# Side-chain replacements in a minibinder against a DUF2239 domain-containing protein

A tyrosine on one helix of the target, a DUF2239 domain-containing protein, lay where side chains from two helices of a 65-residue minibinder met. Every structure and binding effect described here was predicted by computation rather than measured.

Target sequence: MTATPFLPSYTAFDGHRRIASGPLATVALAVKCIAGDGMAGTVLIFDDATGRSIDLDLRGTADEVRARYAPPARDVAQDAGTAGDPAGAAEQRGRGRPKLGVVSREVTLLPRHWDWLAAQPGGASVALRKLVEDARRTHAAADRRRDAQARAYHFMSALAGDLPGFEEATRMLYANDLTRMAERIAGWPDDVRDHALALARGELPPSTEAC

Starting binder sequence: EKRIKVPESILLRLARKAHEKFEETQDPKYLEFNLKLKRMAKVKKGELSEEDYKDYQEYKKIINQ

The predicted pose of the binder on its target:
């Protein structure tokens, strides 16, 4: 289970007010429309994957900005999760797949590891497959949690660092106690509170356009 | 009581280093250093009491080791 990549998402804030969310070109145009050149320096645009602000070049016409930040032509390898292409995976794993989804490979383990695996229910191959899948699932969940914590932290640190409860909310965030985090920030400006929680929960922000 | 001015940018840069150490080590003391330094910058605007300045110097020493 490789995590499906999120579609890129960006969110712009003018102070504590969310003014746009969505693909990069969409957000860039919305910021340009609202700010003109003069307000671009007071608006923060966040990459929702990292929670960090980014700098955009909004000079020129709307068409020039749109072209500057348009996604590349659609490319299965870059922009969307793979639809599952078993033919592409098979070429490097050898011949004679015994059945859908499994491939033979040689591995070297210590003799005591082989002894233990062979004694498990279903034998070594079954045991090893289960262990690998369990490890992948556990590792992926921990990575997602760490990423969510980091992106929520970066966003909060940029926009909410002087708001009441920021310190304790950050402690609750890293304790993975999102219920208590939500309680500590309940009084924050609505847009900041809601976005911080969405980032911490791994949720995509709703699309919003001010223009 | 006297206030000692430390530029906010310096406090925030050190807070960032503390957070990087926290992510690297998972040691909660670095998260606490980060939070204290950010309060010094964002709430106190770099106007530190003598006690805060002593704490800042101690955090700086530990973070930069």
């Amino acid at each position: 289970m490789t995590a499906t990549p999120f579609l890129p998402s960006y969110t712009a804030f003018d102070g504590h007010r969310r003014i746009a969310s969505g693909p990069l070109a969409t957000v860039a145009l919305a910021v340009k429309c609202i700010a003109g050149d003069g307000m671009a320096g007071t608006v923060l645009i966040f990459d929702d994957a990292t929670g960090r602000s980014i700098d955009l070049d909004l000079r020129g016409t709307a068409d020039e900005v749109r072209a500057r930040y348009a996604p590349p032509a659609r490319d299965v390898a870059q922009d969307a999760g793979t639809a599952g292409d078993p033919a592409g995976a098979a070429e490097q794993r050898g011949r004679g797949r015994p059945k859908l989804g499994v491939v033979s490979r040689e591995v070297t383990l210590l003799p005591r590891h082989w002894d233990w695996l062979a004694a498990q229910p279903g034998g070594a191959s079954v045991a090893l497959r289960k262990l690998v899948e369990d490890a992948r699932r556990t590792h992926a969940a921990a990575d997602r949690r760490r990423d969510a914590q980091a992106r929520a932290y970066h966003f909060m640190s940029a926009l909410a660092g002087d708001l009441p409860g920021f310190e304790e909310a950050t402690r609750m965030l890293y304790a993975n106690d999102l219920t208590r985090m939500a309680e500590r920030i309940a009084g924050w400006p609505d847009d900041v509170r809601d976005h911080a929680l969405a980032l911490a929960r791994g949720e995509l922000p709703p699309s919003t356009e001010a223009c | 009581e006297k206030r000692i001015k430390v530029p906010e940018s310096i406090l925030l840069r050190l807070a960032r280093k503390a957070h990087e150490k926290f992510e690297e080590t998972q040691d909660p003391k670095y998260l606490e250093f980060n939070l204290k330094l950010k309060r010094m910058a964002k709430v106190k605007k770099g106007e530190l009491s003598e006690e805060d300045y002593k704490d800042y110097q101690e955090y700086k020493k530990i973070i930069n080791q």

That tyrosine, Tyr174, belonged to a mostly helical site of aromatic and charged residues. Each candidate carried one replacement in the binder and was compared with the template, meaning the best design up to that point.

## F22P

Phe22, in the binder's first helix, rested against target Tyr174 and was replaced with proline. The candidate was predicted to be a large regression from the template. No reliable pose emerged, possibly because proline both removed the aromatic ring and disturbed the helix.

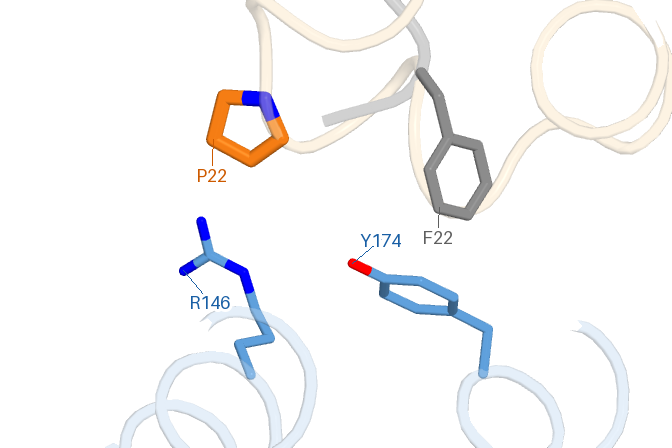
F22P laid onto the earlier pose, with the old side chain gray, the new one orange, and target Arg146 and Tyr174 blue. In every panel, a dashed line is a polar contact in that particular model; only those that persist from model to model count as bonds in the text.

## E23M

Binder Glu23, which only grazed target Ala150 and His154 from the first helix, became methionine. Predicted binding increased, and this candidate became the template. Met23 lay against target Tyr174, and binder His19 gained packing there too. Nonpolar cover for that ring probably outweighed two losses: binder Lys38's hydrogen bond to target Ser157, and binder Arg39's packing against target Glu167.

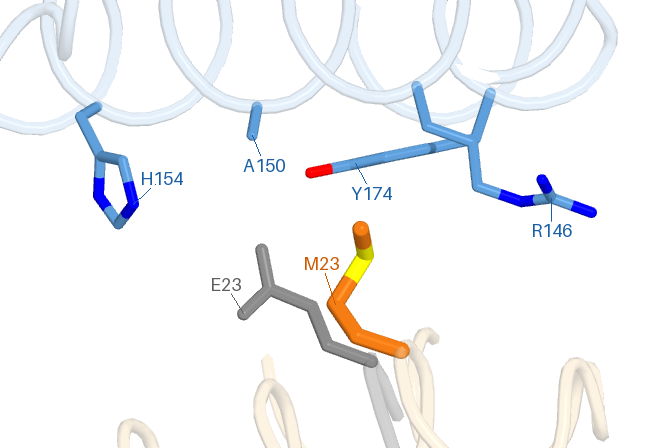
E23M with target Arg146, Ala150, His154 and Tyr174.

## H19F

Phenylalanine replaced His19, a first-helix residue that touched target Tyr153 and Tyr174 and hydrogen-bonded to the latter. Predicted binding fell far below the template's. Phe19 touched both tyrosines and target His154, while contacts shifted along the binder's second helix. The added packing apparently could not make up for the missing hydrogen bond.

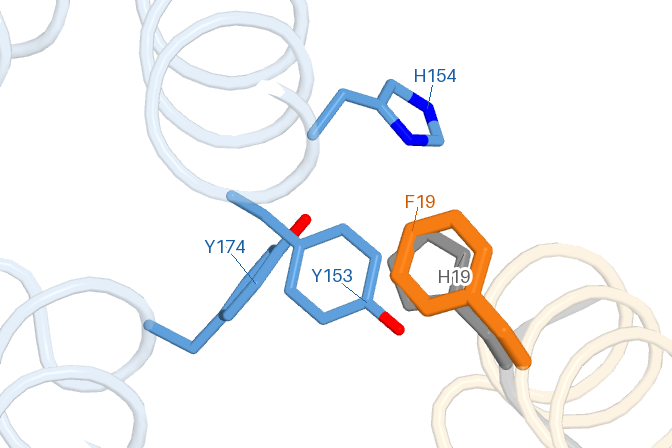
H19F with target Tyr153, His154 and Tyr174.

## Q26R

Gln26, in a binder loop, had no lasting contact with the target and was changed to arginine. This was a predicted improvement, and the template now carried E23M and Q26R. Arg26 hydrogen-bonded to target Gln149, perhaps because the longer side chain could span the gap.

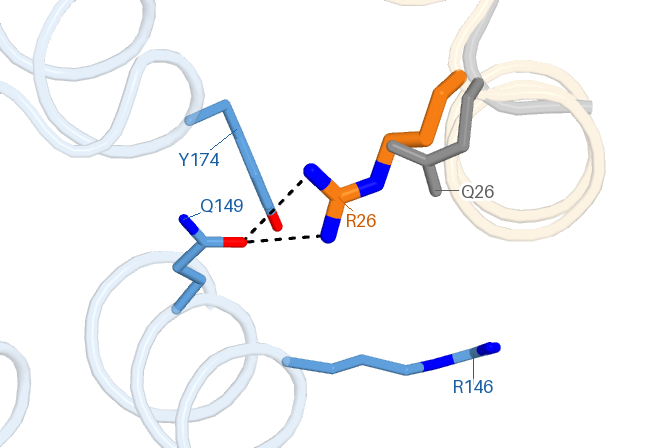
Q26R with target Arg146, Gln149 and Tyr174.

## H19I

Binder His19, still touching both target tyrosines and bonded to Tyr174, was exchanged for isoleucine. The computed change in binding was a large decrease. Ile19 touched only Tyr153, and binder Met23 traded its packing against target Arg146 and Tyr174 for Ala150. The histidine may therefore have helped to position its neighbour as well.

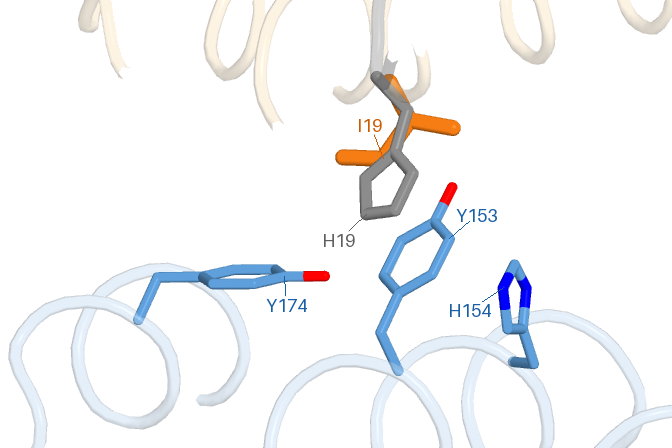
H19I with target Tyr153, His154 and Tyr174.

## R39E

In the template, Arg39 of the binder's second helix formed a salt bridge with target Glu167. With glutamate in its place, modelled binding dropped steeply. Glu39 sat close to Glu167, so an attraction had presumably become a repulsion.

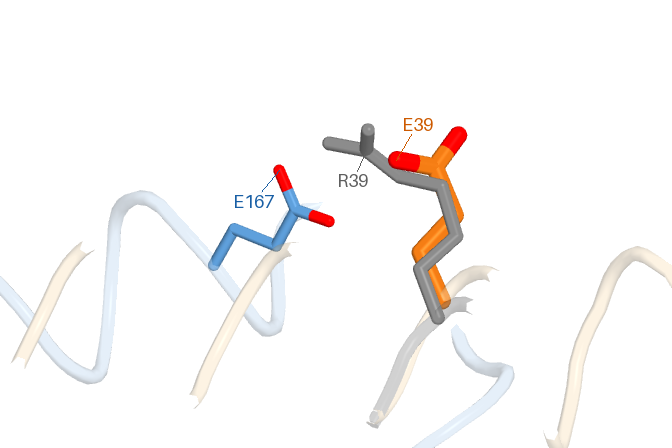
R39E with target Glu167.

## H19T

Threonine took the place of binder His19 beside target Tyr153 and Tyr174. The prediction was a large regression from the template. The binder could not be placed with confidence. Although threonine can form hydrogen bonds, it was probably too short to reproduce the reach and packing of the histidine ring.

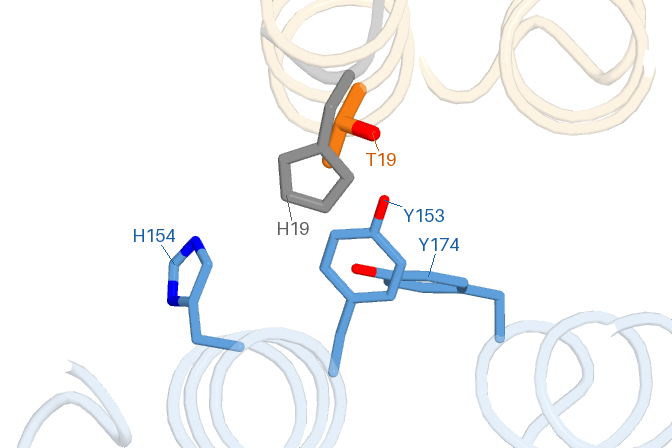
H19T with target Tyr153, His154 and Tyr174.

## R39N

Binder Arg39, the salt-bridge partner of target Glu167, became asparagine. Predicted binding decreased. Asn39 hydrogen-bonded to Glu167 but offered no opposite charge. The order at this position, positive ahead of neutral and neutral ahead of negative, suggested that charge pairing mattered.

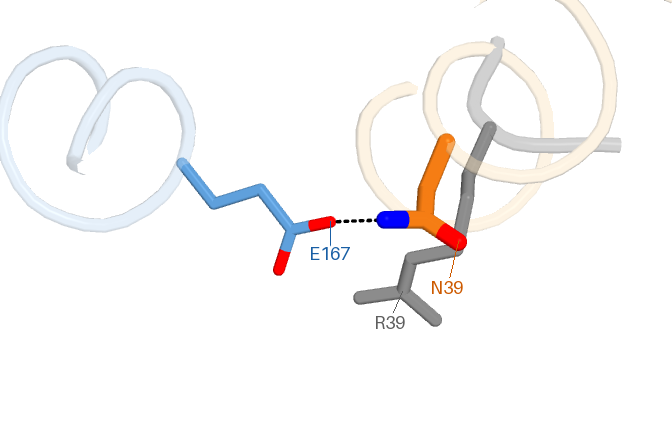
R39N with target Glu167.

## E32Q

Glu32, on the binder's second helix, formed a salt bridge with target Arg171 and was replaced with glutamine. Computed binding was sharply down on the template. There was no dependable pose to inspect. Because glutamine keeps nearly the same shape, the lost negative charge was the likely cause, especially with binder Lys36 also near Arg171.

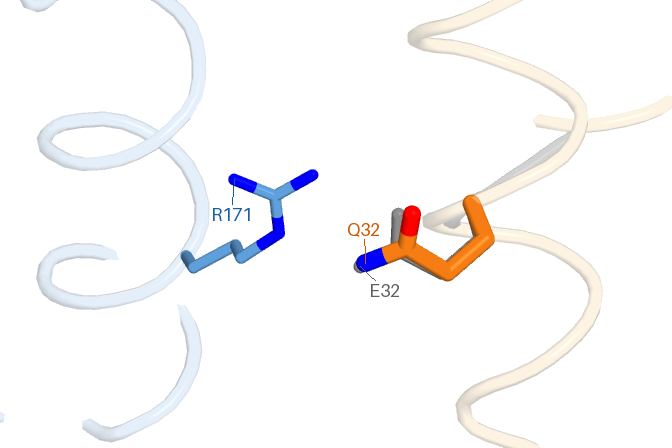
E32Q laid onto the earlier pose, with target Arg171.

## F22L

Leucine replaced binder Phe22, whose ring lay against target Tyr174. The candidate was a predicted step back from the template. Leu22 still touched Tyr174, while binder Leu31 gained contact with target Thr170 and binder Lys38 lost contact with target Phe166. A smaller aliphatic group seemed only a partial substitute for the ring.

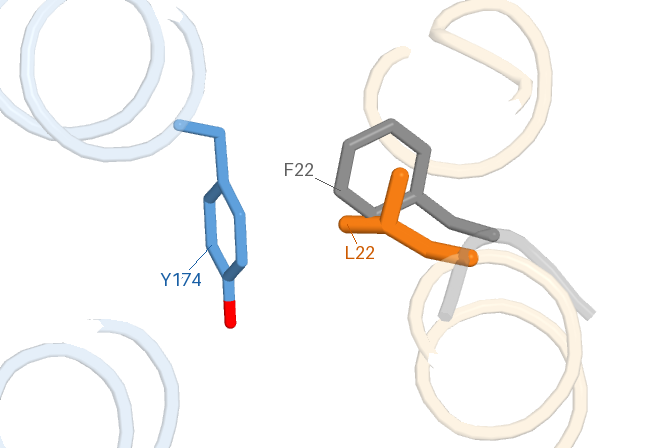
F22L with target Tyr174.

## F22S

Binder Phe22, the same packing partner of target Tyr174, was next changed to serine. A large decrease in binding was predicted. The pose was uncertain, but so small and polar a side chain would be expected to leave the tyrosine poorly covered.

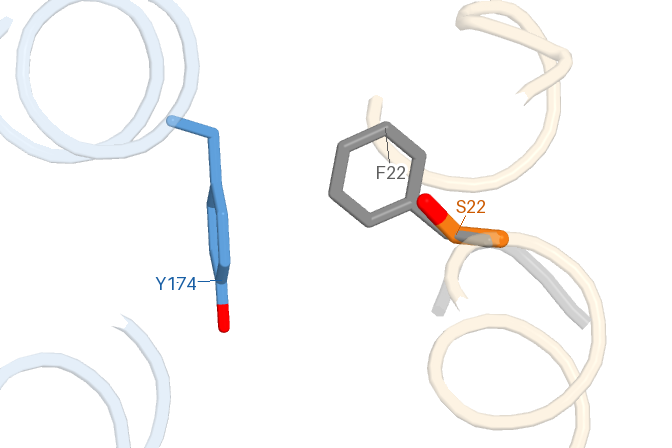
F22S laid onto the earlier pose, with target Tyr174.

## H19F with Arg26 present

Phenylalanine again replaced binder His19, the hydrogen-bond partner of target Tyr174, now in the template containing Arg26. Predicted binding went far down. Phe19 touched both target tyrosines without that bond, the probable cause. Binder Glu32 gained packing against target Arg171, but binder Met23 and Lys38 lost theirs against target Tyr174 and Phe166, respectively.

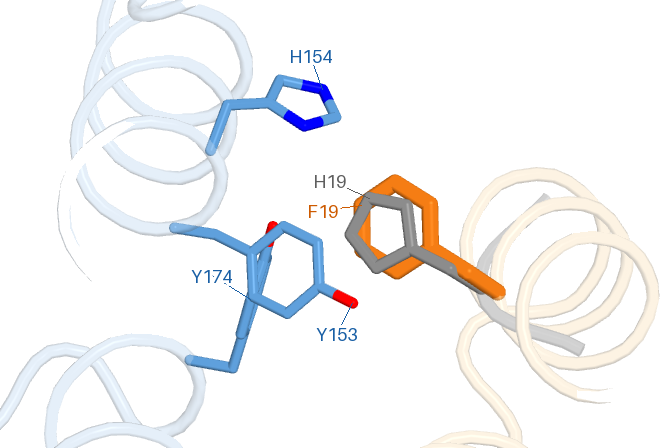
H19F with target Tyr153, His154 and Tyr174.

## K38I

Lys38, on the binder's second helix, leaned on target Ser157 and Phe166 and was replaced with isoleucine. The prediction was a large improvement, and K38I joined E23M and Q26R in the template.

Ile38 nestled against target Tyr153, Gly161 and Phe166. Binder Leu35 also reached Phe166, and binder Lys42 gained contact with Gly161 and a hydrogen bond to the backbone of target Ala158. This largely aromatic patch probably suited a compact hydrophobic side chain better than lysine, whose charge is costly to remove from water.

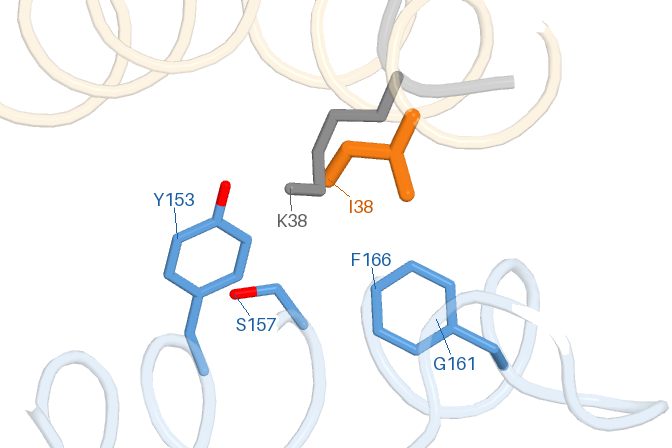
K38I with target Tyr153, Ser157, Gly161 and Phe166.

## F22N

Binder Phe22, still resting on target Tyr174, became asparagine. Modelled binding decreased relative to the template. Asn22 scarcely reached the tyrosine, consistent with a need for a large nonpolar surface here. The penalty was milder than for serine, though the two were tested on different templates.

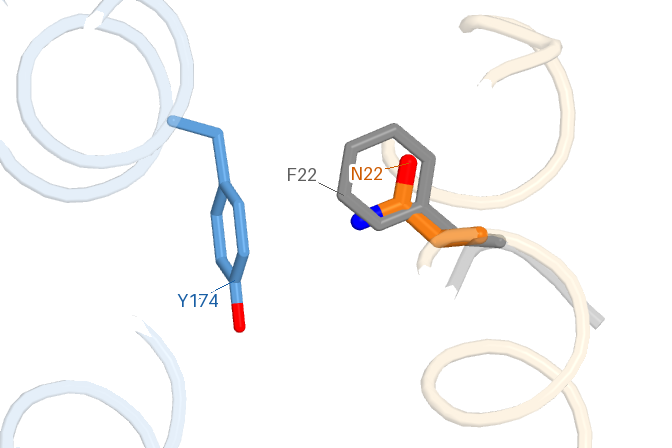
F22N with target Tyr174.

## H19F with Ile38 present

In the template containing Ile38, binder His19 kept its contacts with target Tyr153 and Tyr174, including the hydrogen bond. With phenylalanine there, predicted binding was far lower. Phe19 touched target Ala150 and His154 as well as both tyrosines, which again suggested that broader packing was no substitute for the bond to Tyr174.

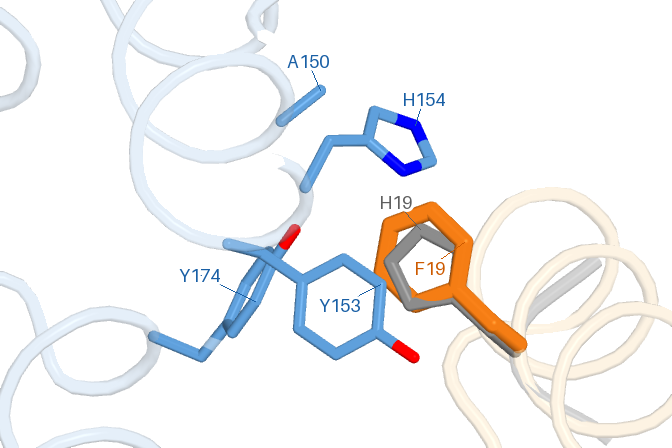
H19F with target Ala150, Tyr153, His154 and Tyr174.

## M23K

Binder Met23 lay against target Arg146 and Tyr174, and its backbone hydrogen-bonded to Arg146. Its replacement with lysine was predicted to be a large regression from the template. The binder adopted a different pose, in which Lys23 had no stable target contact. A positive charge was probably unwelcome beside Arg146 and a poor cover for the tyrosine.

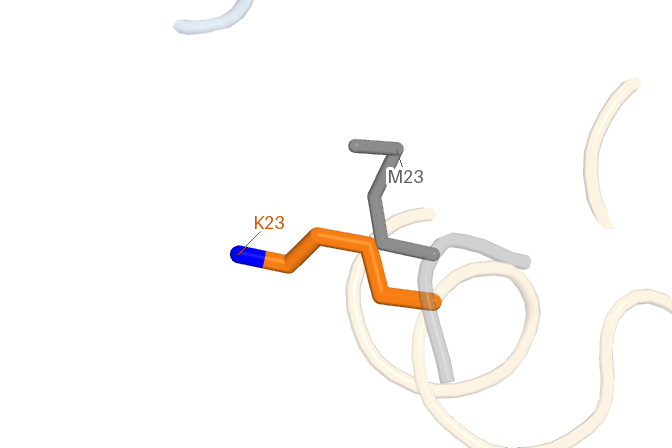
M23K with the old binder laid onto the new pose, and no target residue near enough to be drawn.

## The design carrying E23M, Q26R and K38I

The best design overall combined these three replacements. It had a confidently modelled interface and was predicted to bind far better than the starting design.

Final binder sequence: EKRIKVPESILLRLARKAHEKFMETRDPKYLEFNLKLIRMAKVKKGELSEEDYKDYQEYKKIINQ

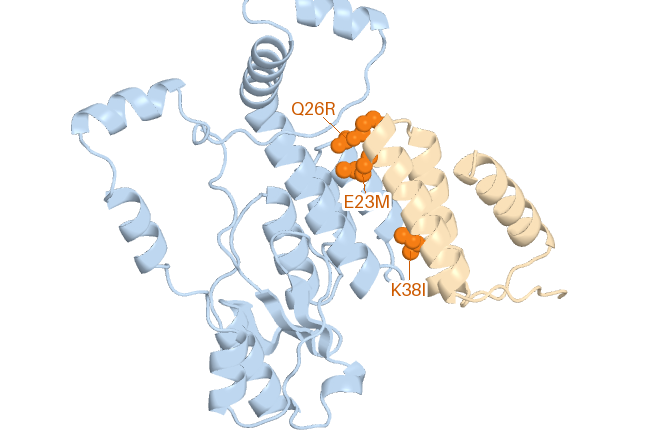
The whole final complex, with the target pale blue, the binder pale orange and the side chains that differ from the start as orange spheres.

On the binder's first helix, the predictions favored enclosing target Tyr174 with a hydrogen-bonding histidine at position 19, an aromatic ring at 22 and a nonpolar methionine at 23. Arginine was preferred to glutamine at loop position 26, although the final contacts did not explain why: its bond to target Gln149 was absent, and it lay near the like-charged target Arg146.

On the second helix, the predictions favored a branched hydrophobic residue at 38 against target Tyr153 and Phe166, a negative charge at 32 facing target Arg171, and a positive charge at 39 facing target Glu167. They disfavored removing either salt bridge, placing proline or a small polar residue at 22, putting a charge at 23, and trading the hydrogen bond of binder His19 for more nonpolar contact.